Biochemist: The target is INP51_05890, a UPF0102 protein from Lachnospiraceae, or possibly one domain of it: MEAACVNNTQKGRAQEERACNYLRGKGYEILNRNFYSRFGEIDIIARQQETIVFIEVKYRENTSAIIPEEAVDYKKRKRIIKTADYYRLKNRIWDDIPCRFDVISMAQEKIIHHANAFGYDGKNLD

The starting design is a 65-residue minibinder: MKVSKKEFREELEKFREQVKGISPIAERQFDVLLEMSGDFDEDEERERFLKMLKEGIEEYIKKLQ

Backbone model:
């Protein structure tokens, strides 16, 4: 019965692993997972060629409905941006290395990767 | 070798001033670090972080020249 009552933490880890496998299949290198700061956390940090990519993973349990415009709310984006700035300082990543924020939205079997989902002002870039 | 939280914050302010007007991105990064500067509880942690930052900033500024 334990497997039939999968808690949210175990579900979240499985979905993050699916996202990592998707990214690896696209040639990304996973640098970090669940990177924390006092402001929040970043689910996945990856590298695509020379670009450092900060990734938020969203999973929806409704069937296959993914709503592209509803990726990450503004307050959450601000916390992700601050956490990314901390990561960059800690790793000596200045403005000489390109960085971006992506969102991976998952619904059952669908994965949609929103590259450049928002900018450093926290606003959607589409 | 021991760096107090007050000294840590003061050094971070100096680093921020070094990048002011040069890199808005670096300036923002130091603003974030200053906001969380009180979370660095251990003397050795603060000292190690300052050394790393000093070396990184010197390297970065050299590239701009």
């Amino acid at each position: 019965m334990e497997a039939a009552c999968v808690n949210n933490t175990q579900k979240g880890r499985a979905q993050e692993e699916r996202a990592c496998n998707y990214l690896r299949g696209k040639g990304y290198e996973i640098l970090n997972r669940n990177f924390y700061s006092r402001f929040g956390e970043i689910d996945i940090i990856a590298r695509q060629q020379e670009t450092i990519v900060f990734i938020e993973v969203k999973y929806r349990e409704n069937t296959s409905a993914i709503i592209p415009e509803e990726a990450v709310d503004y307050k959450k984006r601000k916390r992700i941006i601050k956490t990314a700035d901390y990561y960059r300082l800690k790793n000596r990543i200045w403005d000489d290395i390109p960085c971006r924020f992506d969102v991976i939205s998952m619904a059952q079997e669908k994965i949609i990767h929103h590259a450049n989902a928002f900018g450093y002002d926290g606003k959607n870039l589409d | 070798m021991k760096v107090s939280k007050k000294e840590f914050r003061e050094e971070l302010e100096k680093f921020r001033e070094q990048v002011k007007g040069i890199s808005p991105i670096a300036e923002r990064q130091f603003d974030v670090l200053l906001e969380m500067s009180g979370d660095f509880d251990e003397d050795e942690e603060r000292e190690r972080f300052l050394k790393m930052l000093k070396e990184g900033i010197e390297e970065y500024i050299k590239k701009l020249q």

Where does it sit?

Structural biologist: Its second and third helices lie against a target helix bearing Lys82, Asp85, Tyr86, Arg88, Leu89 and Lys90, and against loops bearing Arg38, Phe39, Arg92 to Asp96, and Tyr120. Those names always mean target residues, and all changes are in the binder. Structures and binding outcomes alike are predicted here, not measured.

Biochemist: Does the F30W, L53Q mutant weaken or strengthen association with the target?

Structural biologist: It is predicted to weaken it. The binder's Phe30 rests against Leu89 and Trp94, and Leu53 also meets Leu89. The mutant cannot be placed reliably; a larger ring and a polar amide may together suit this hydrophobic patch poorly. The starting design remains the current lead.

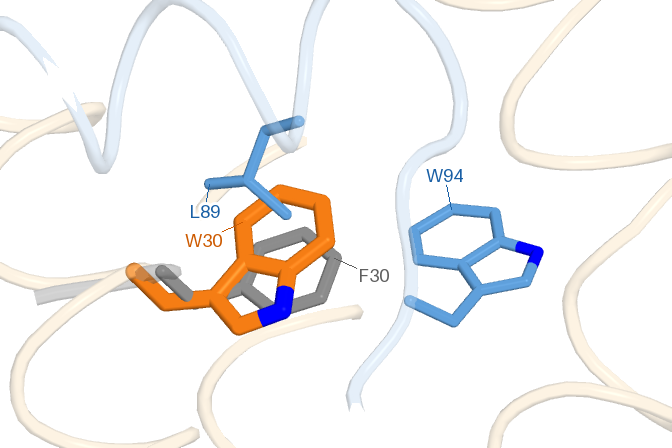
F30W is shown beside Leu89 and Trp94, with the old side chain gray, the new one orange and target residues blue. Throughout, dashed lines are the polar contacts of just the one model drawn; the text counts only contacts that most of the models share.

Biochemist: What do I25M and G56A do to the interaction?

Structural biologist: They tighten it, as modelled. Met25 keeps isoleucine's contact with Asp95 and also reaches Arg88. On helix 3, Ala56 settles against Arg92 and Trp94, which glycine only grazes. Either change could be filling spare room, and this mutant becomes the current lead.

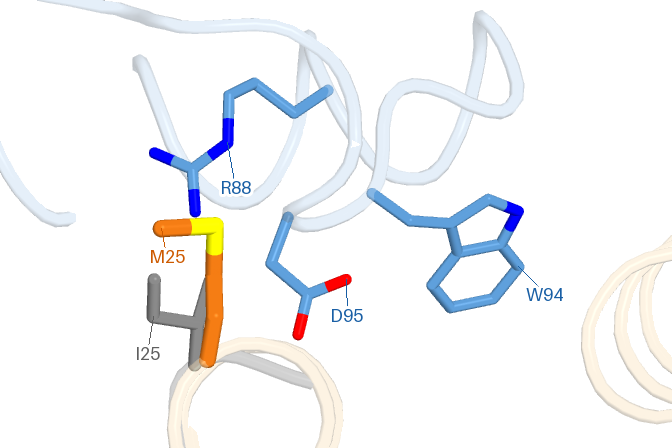
I25M is shown with target Arg88, Trp94 and Asp95.

Biochemist: Is combining M25I, L53F, E55K and Y60W harmful or helpful?

Structural biologist: Very harmful, the prediction suggests. No dependable pose emerges, but the changes remove Glu55's salt bridge to Arg92 and the Tyr60 hydroxyl available to bond with Asp95. Lys55 may also repel Arg92.

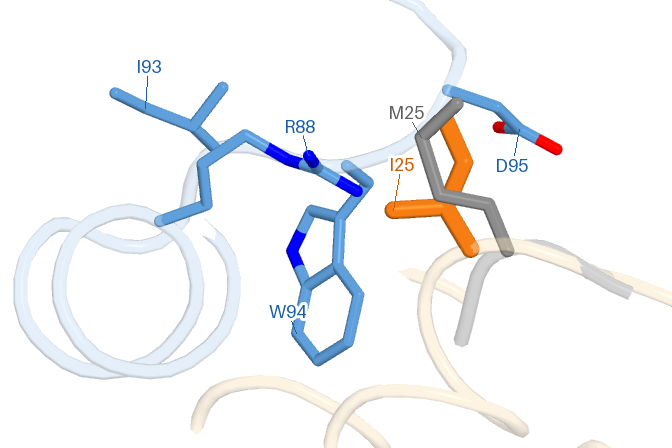
M25I is overlaid on the earlier pose near target Arg88, Trp94 and Asp95.

Biochemist: What's the verdict on M36R, D39W, F40Q and K63V?

Structural biologist: Unfavourable, with weaker predicted binding and uncertain placement. The binder gives up Asp39's salt bridge to Arg38 and Lys63's to Asp96. Arg36 also brings positive charge where methionine lies against Arg38, Phe39 and Tyr86, plausibly a poor match.

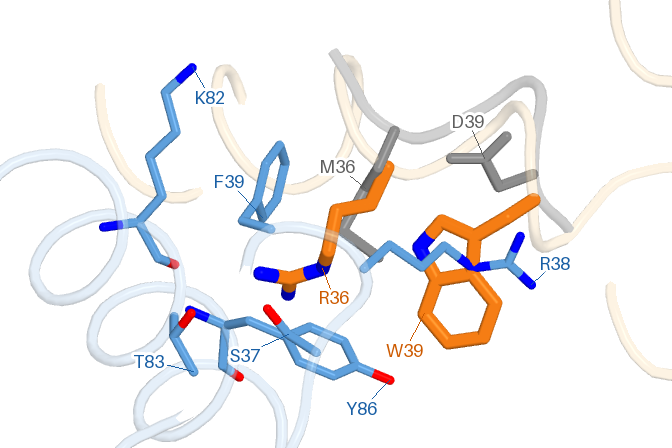
D39W and M36R are overlaid on the earlier pose near target Arg38, Phe39 and Tyr86.

Biochemist: After M25T and M36L, does the binder attach better than before?

Structural biologist: No, it is expected to attach far less well, and its position is unresolved. Both methionines on helix 2 become shorter, branched residues. Threonine may fall short of Arg88, though the two effects cannot be separated here.

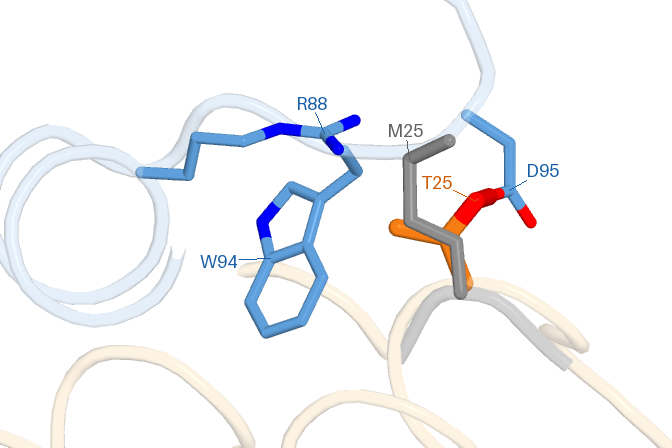
M25T is shown with target Arg88, Trp94 and Asp95.

Biochemist: Do M25H and Q29Y disrupt the association?

Structural biologist: Yes, the modelled association suffers. His25 hydrogen-bonds to Asp85 and Arg88, and Tyr29 reaches Tyr86, but Gln29's bond to the Ile93 backbone goes. The binder shifts, gaining contacts at Arg38 while Ala26 leaves Trp94 and Phe30 leaves both Leu89 and Trp94. The lost hydrophobic packing may outweigh the gains.

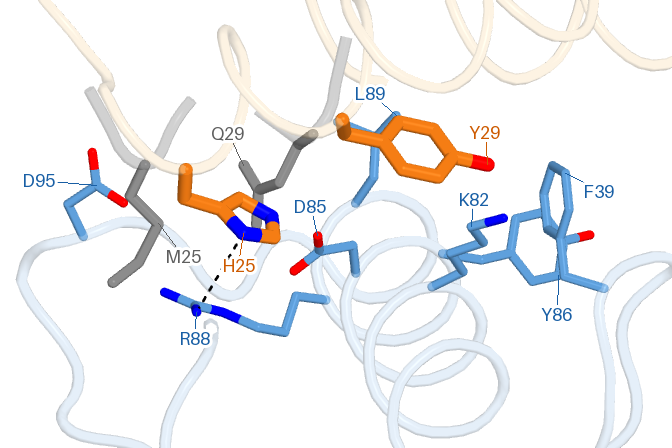
Q29Y and M25H are shown with target Asp85, Tyr86, Arg88 and Leu89.

Biochemist: Do M25L, R28E, E35W and L53W weaken or strengthen the association?

Structural biologist: They weaken it greatly in the prediction, leaving no trustworthy pose. In the current lead, Arg28 pairs with Asp85 and Glu35 with Lys82. Reversing one charge and removing the other probably spoils this complementarity along helix 2.

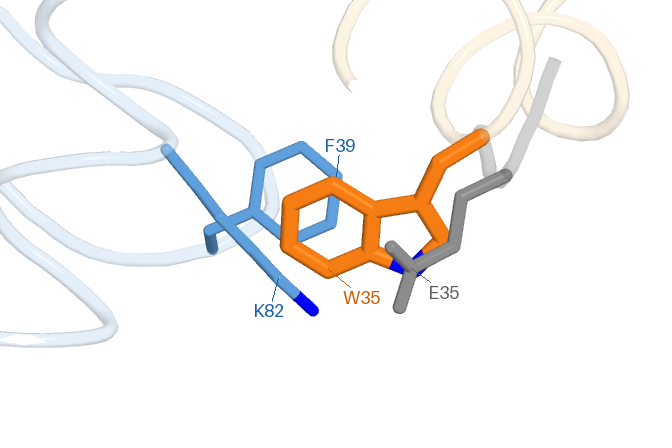
E35W is overlaid on the earlier pose near target Phe39 and Lys82.

Biochemist: Say what R28W, L33R, E35D and E59K do to the interaction.

Structural biologist: They loosen the computed interaction sharply. With no reliable structure, I can only infer why: Arg28's salt bridge to Asp85 and Glu59's to Arg92 are forfeited, and a charge replaces Leu33, which starts out against Tyr86 and Leu89.

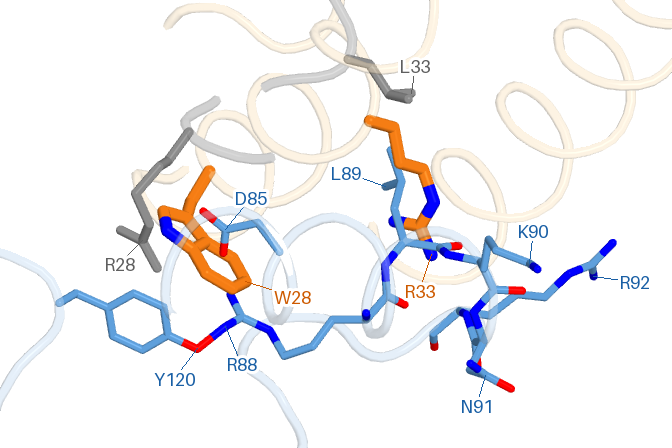
R28W and L33R are overlaid on the earlier pose near target Asp85, Arg88, Leu89 and Tyr120.

Biochemist: Are E11L and K14F harmful or helpful?

Structural biologist: Very helpful, by prediction. Neither helix 1 position makes lasting contact with the target, before or after. Yet the pose shifts: Met25 trades its packing against Asp95 for Asp85, Leu89 and Trp94, while Ala26 leaves Trp94 and Gln29 releases Ile93. The new hydrophobic residues may alter how the binder's own helices pack, though direct contacts don't explain the gain. This is now the current lead.

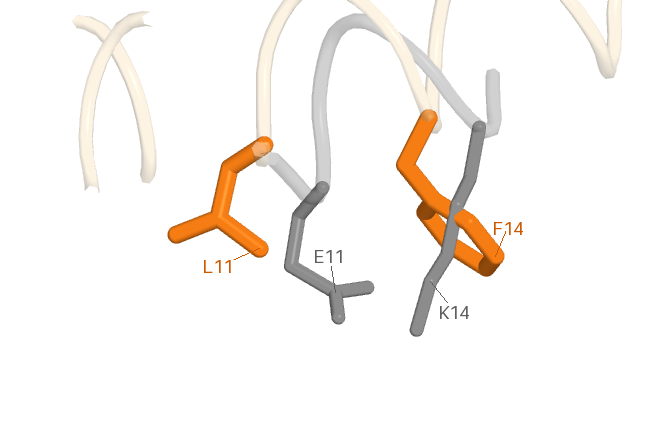
E11L and K14F are shown with no target residue close enough to draw.

Biochemist: What's the verdict on G21R with M36L?

Structural biologist: Unfavourable, with much weaker binding expected and no clear placement. Met36 lies against Phe39, whereas Gly21 sits in a loop without steady target contact. Glycine may allow a backbone turn that arginine resists.

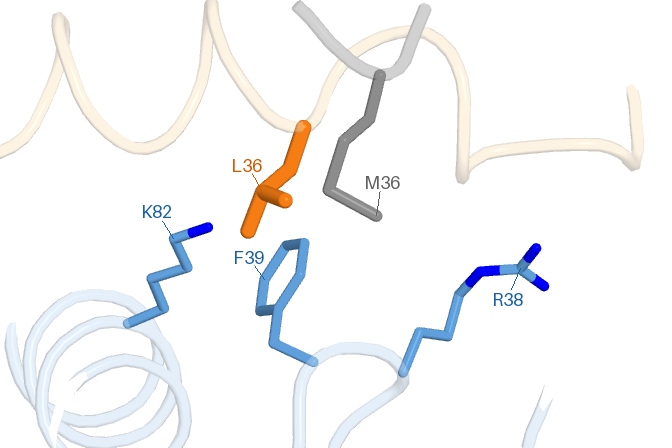
M36L is shown with target Arg38, Phe39 and Lys82.

Biochemist: After Q29S, G38A, F40M and F49L, does the binder attach better?

Structural biologist: No, far less well in the model. Ser29 bonds to the Asp85 backbone and keeps Leu89, but lacks glutamine's contact with Tyr86. The binder's Phe40 meets Arg38, and Phe49 covers Arg38, Phe39 and Tyr86; their replacements hardly reach the target. Met25 also slips off Leu89 and Trp94, so thinner packing is a likely cause.

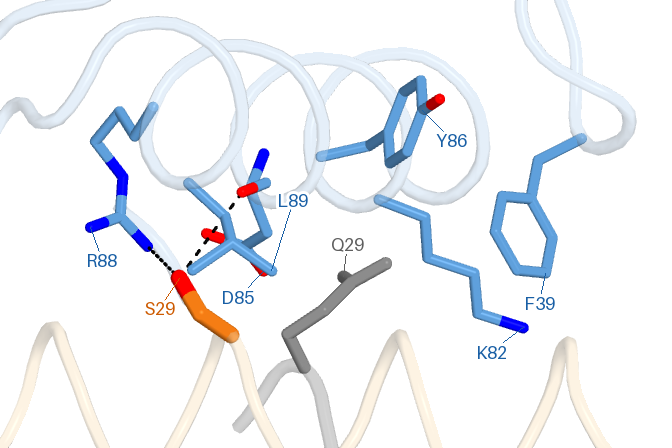
Q29S is shown with target Asp85, Tyr86 and Leu89.

Biochemist: Do P24K, Q29I, M36L and F49L disrupt the association?

Structural biologist: No, predicted association improves. Lys24 makes a backbone hydrogen bond to Asp95, plausibly through the amide hydrogen that proline lacks. Ile29 exchanges Leu89 for Phe39 while keeping Asp85 and Tyr86, putting a hydrophobic group against aromatic rings. Leu36 still meets Phe39. Leu49 only brushes Tyr86, and Ala56 and Ile57 leave Trp94, apparently affordable losses. All four changes pass into the current lead.

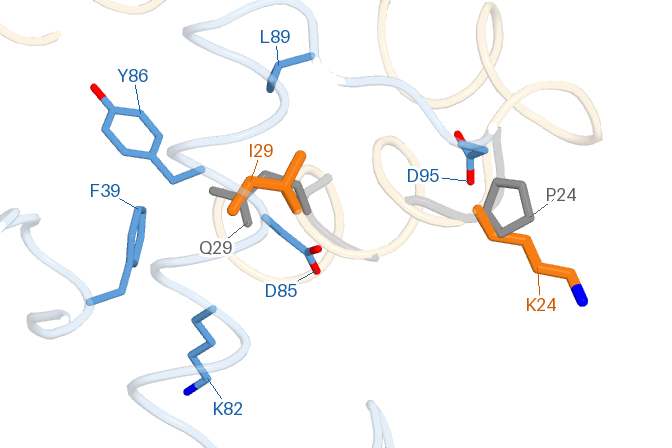
Q29I and P24K are shown with target Phe39, Asp85, Tyr86 and Asp95.

Biochemist: Does the G21R, V32I mutant weaken or strengthen the association?

Structural biologist: It weakens the computed association severely, and the pose is uncertain. Val32 fits against Phe39 and Lys82, where an extra methyl group might crowd, but losing the loop glycine could equally be responsible.

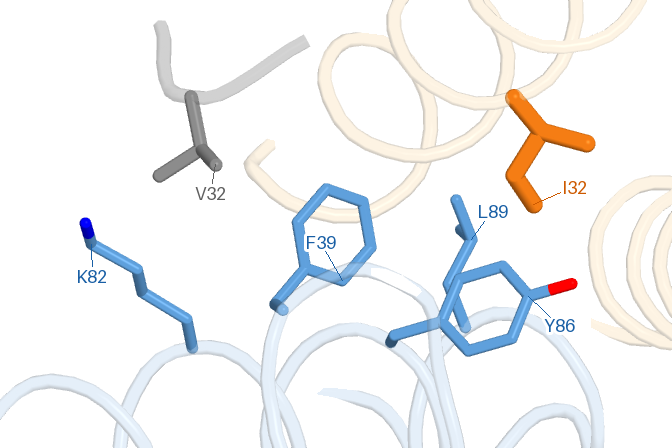
V32I is overlaid on the earlier pose near target Phe39 and Lys82.

Biochemist: What do I29S and V32I do to the interaction?

Structural biologist: They are predicted to loosen it greatly. Ile32 keeps valine's partners, but Ser29 touches only Leu89, abandoning Phe39, Asp85 and Tyr86, and Ala56 loses Leu89. Serine seems too small and polar to stand in for isoleucine, though Ile32 may contribute.

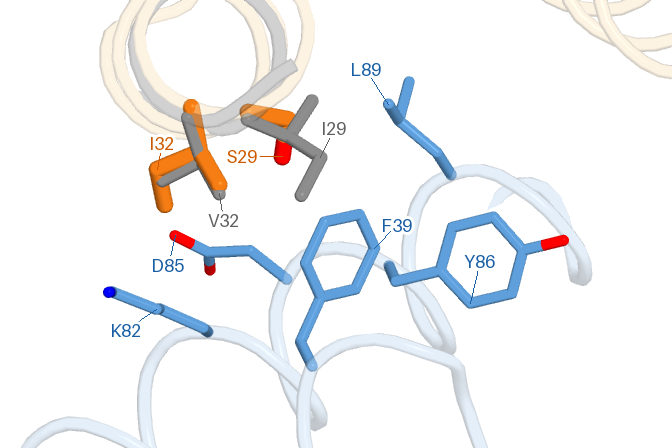
I29S and V32I are shown with target Phe39, Lys82, Asp85, Tyr86 and Leu89.

Biochemist: Are I29M and E59D harmful or helpful?

Structural biologist: Very harmful, as modelled. The binder shifts, with Met29 lying against Arg88, Leu89 and Trp94 instead of isoleucine's partners, and Met25 losing Leu89. The shorter Asp59 touches Arg92 and hydrogen-bonds to Trp94, but lacks glutamate's salt bridge. New contacts from Val32 and Leu33 apparently don't compensate.

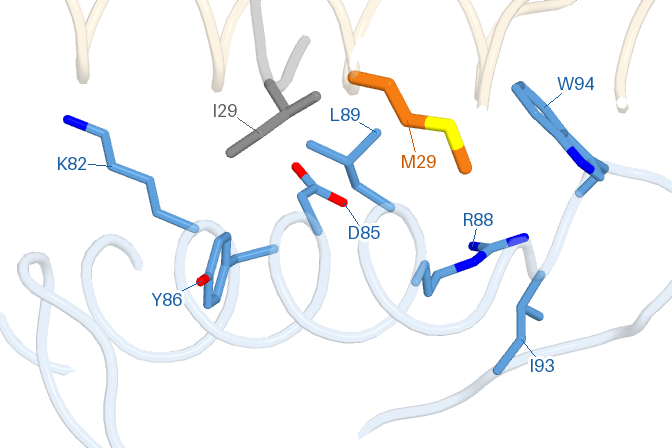
I29M is shown with target Asp85, Tyr86, Arg88, Leu89 and Trp94.

Biochemist: What's the verdict on S23W, L33K, D39Q and Y60E?

Structural biologist: Unfavourable, with far weaker predicted binding and no settled pose. Ser23 tucks against Trp94 and bonds to Asp95, where tryptophan may not fit. Leu33 and Tyr60 cover Phe39 and Trp94 respectively, and charged replacements probably cover those rings less well.

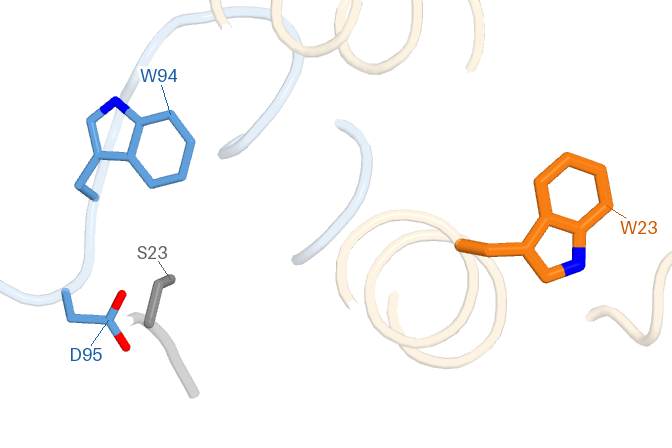
S23W is overlaid on the earlier pose near target Trp94 and Asp95.

Biochemist: With G21R and G38A, does the binder attach better?

Structural biologist: No, it is expected to attach much less well, and cannot be positioned with confidence. Neither binder glycine holds a target contact, so contacts offer no explanation. The binder's own shape may depend on one or both.

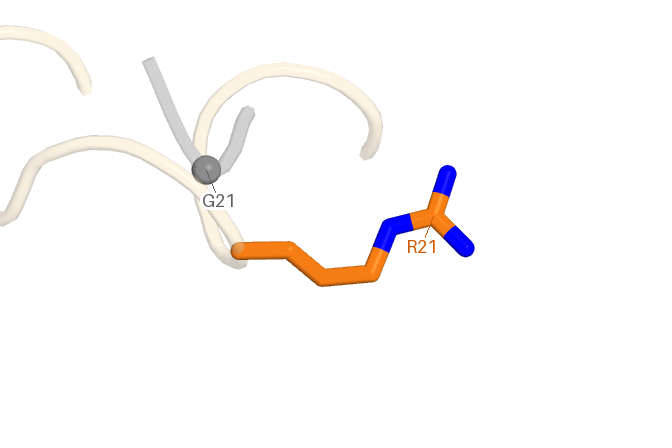
G21R is shown with no target residue close enough to draw.

Biochemist: Do V32L, D39L, E55D and A56K disrupt the association?

Structural biologist: Yes, severely, according to the prediction, which gives no reliable arrangement. Val32 sits against Phe39 and Lys82, and Ala56 against Leu89 and Arg92. Larger residues could crowd both spots, and Lys56 would bring positive charge beside Arg92.

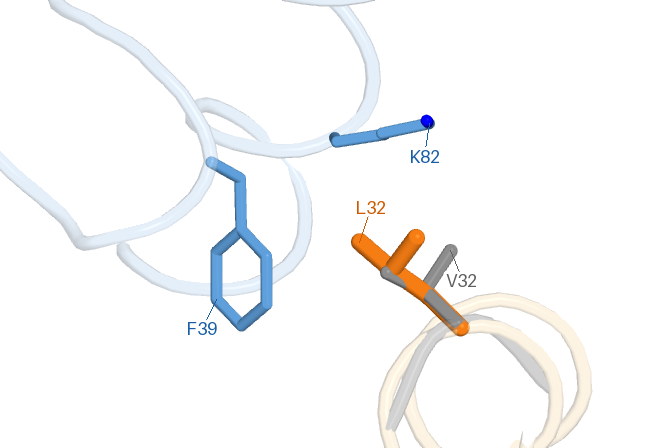
V32L is overlaid on the earlier pose near target Phe39 and Lys82.

Biochemist: Does the D31S, V32I mutant weaken or strengthen the association?

Structural biologist: It weakens the modelled association greatly, and the contacts don't show why. Position 31 has no steady partner either way, Ile32 retains Phe39 and Lys82, and Ile29 even gains Leu89. Every mutant enlarging Val32 fares badly, which suggests a tight fit, although each carries other changes.

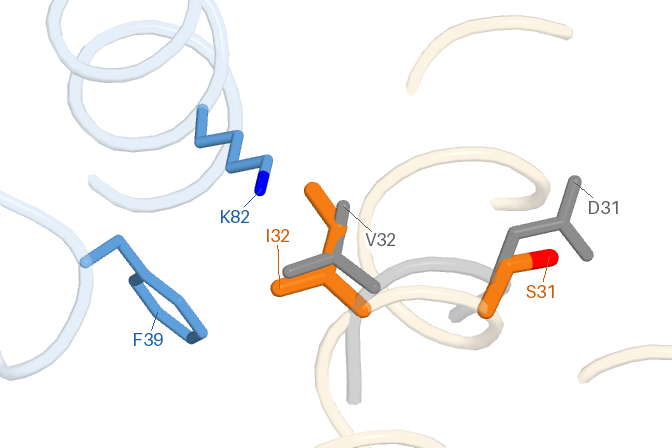
V32I and D31S are shown with target Phe39 and Lys82.

Biochemist: Which design comes out best overall?

Structural biologist: The one carrying E11L, K14F, P24K, I25M, Q29I, M36L, F49L and G56A. It has a confidently modelled interface and is predicted to bind far better than the start: MKVSKKEFRELLEFFREQVKGISKMAERIFDVLLELSGDFDEDEERERLLKMLKEAIEEYIKKLQ

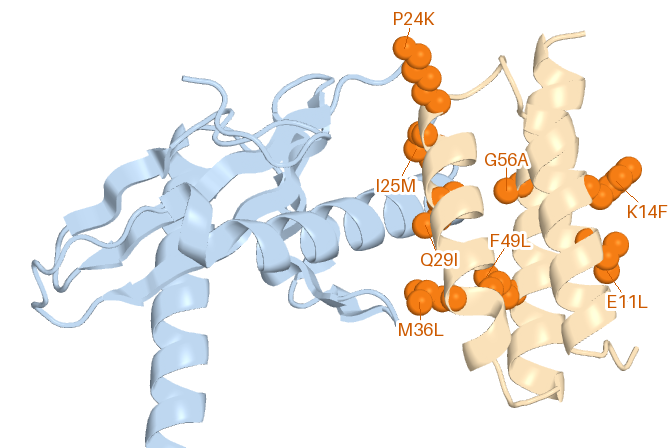
The whole final complex shows the target in pale blue and the binder in pale orange, with side chains that differ from the start as orange spheres.

Biochemist: So what does this target want from a binder?

Structural biologist: The predictions favour a hydrophobic face on helix 2. Flexible Met25 spans Asp85, Arg88, Leu89 and Trp94, branched Ile29 meets Phe39 and Tyr86, and compact Val32 joins Leu33 and Leu36 around Phe39. From helix 3, Met52 covers Tyr86 and Lys90, Leu53 and small Ala56 meet Leu89, and aromatic Tyr60 rests against Trp94.

Around that face, they favour matched charges: the binder's Arg28 with Asp85, Glu45 with Arg38, and Glu59 with Arg92. Ser23 and the backbone at binder positions 24 and 25 supply hydrogen bonds to Asp95. Away from the interface, the hydrophobic pair at 11 and 14 appears to help indirectly.

They disfavour mutants that reverse those charges, put charge into the hydrophobic face, shrink position 29 to serine, enlarge Val32 or replace Gly21 with arginine. Since the changes always come in groups, each single-position preference remains an inference.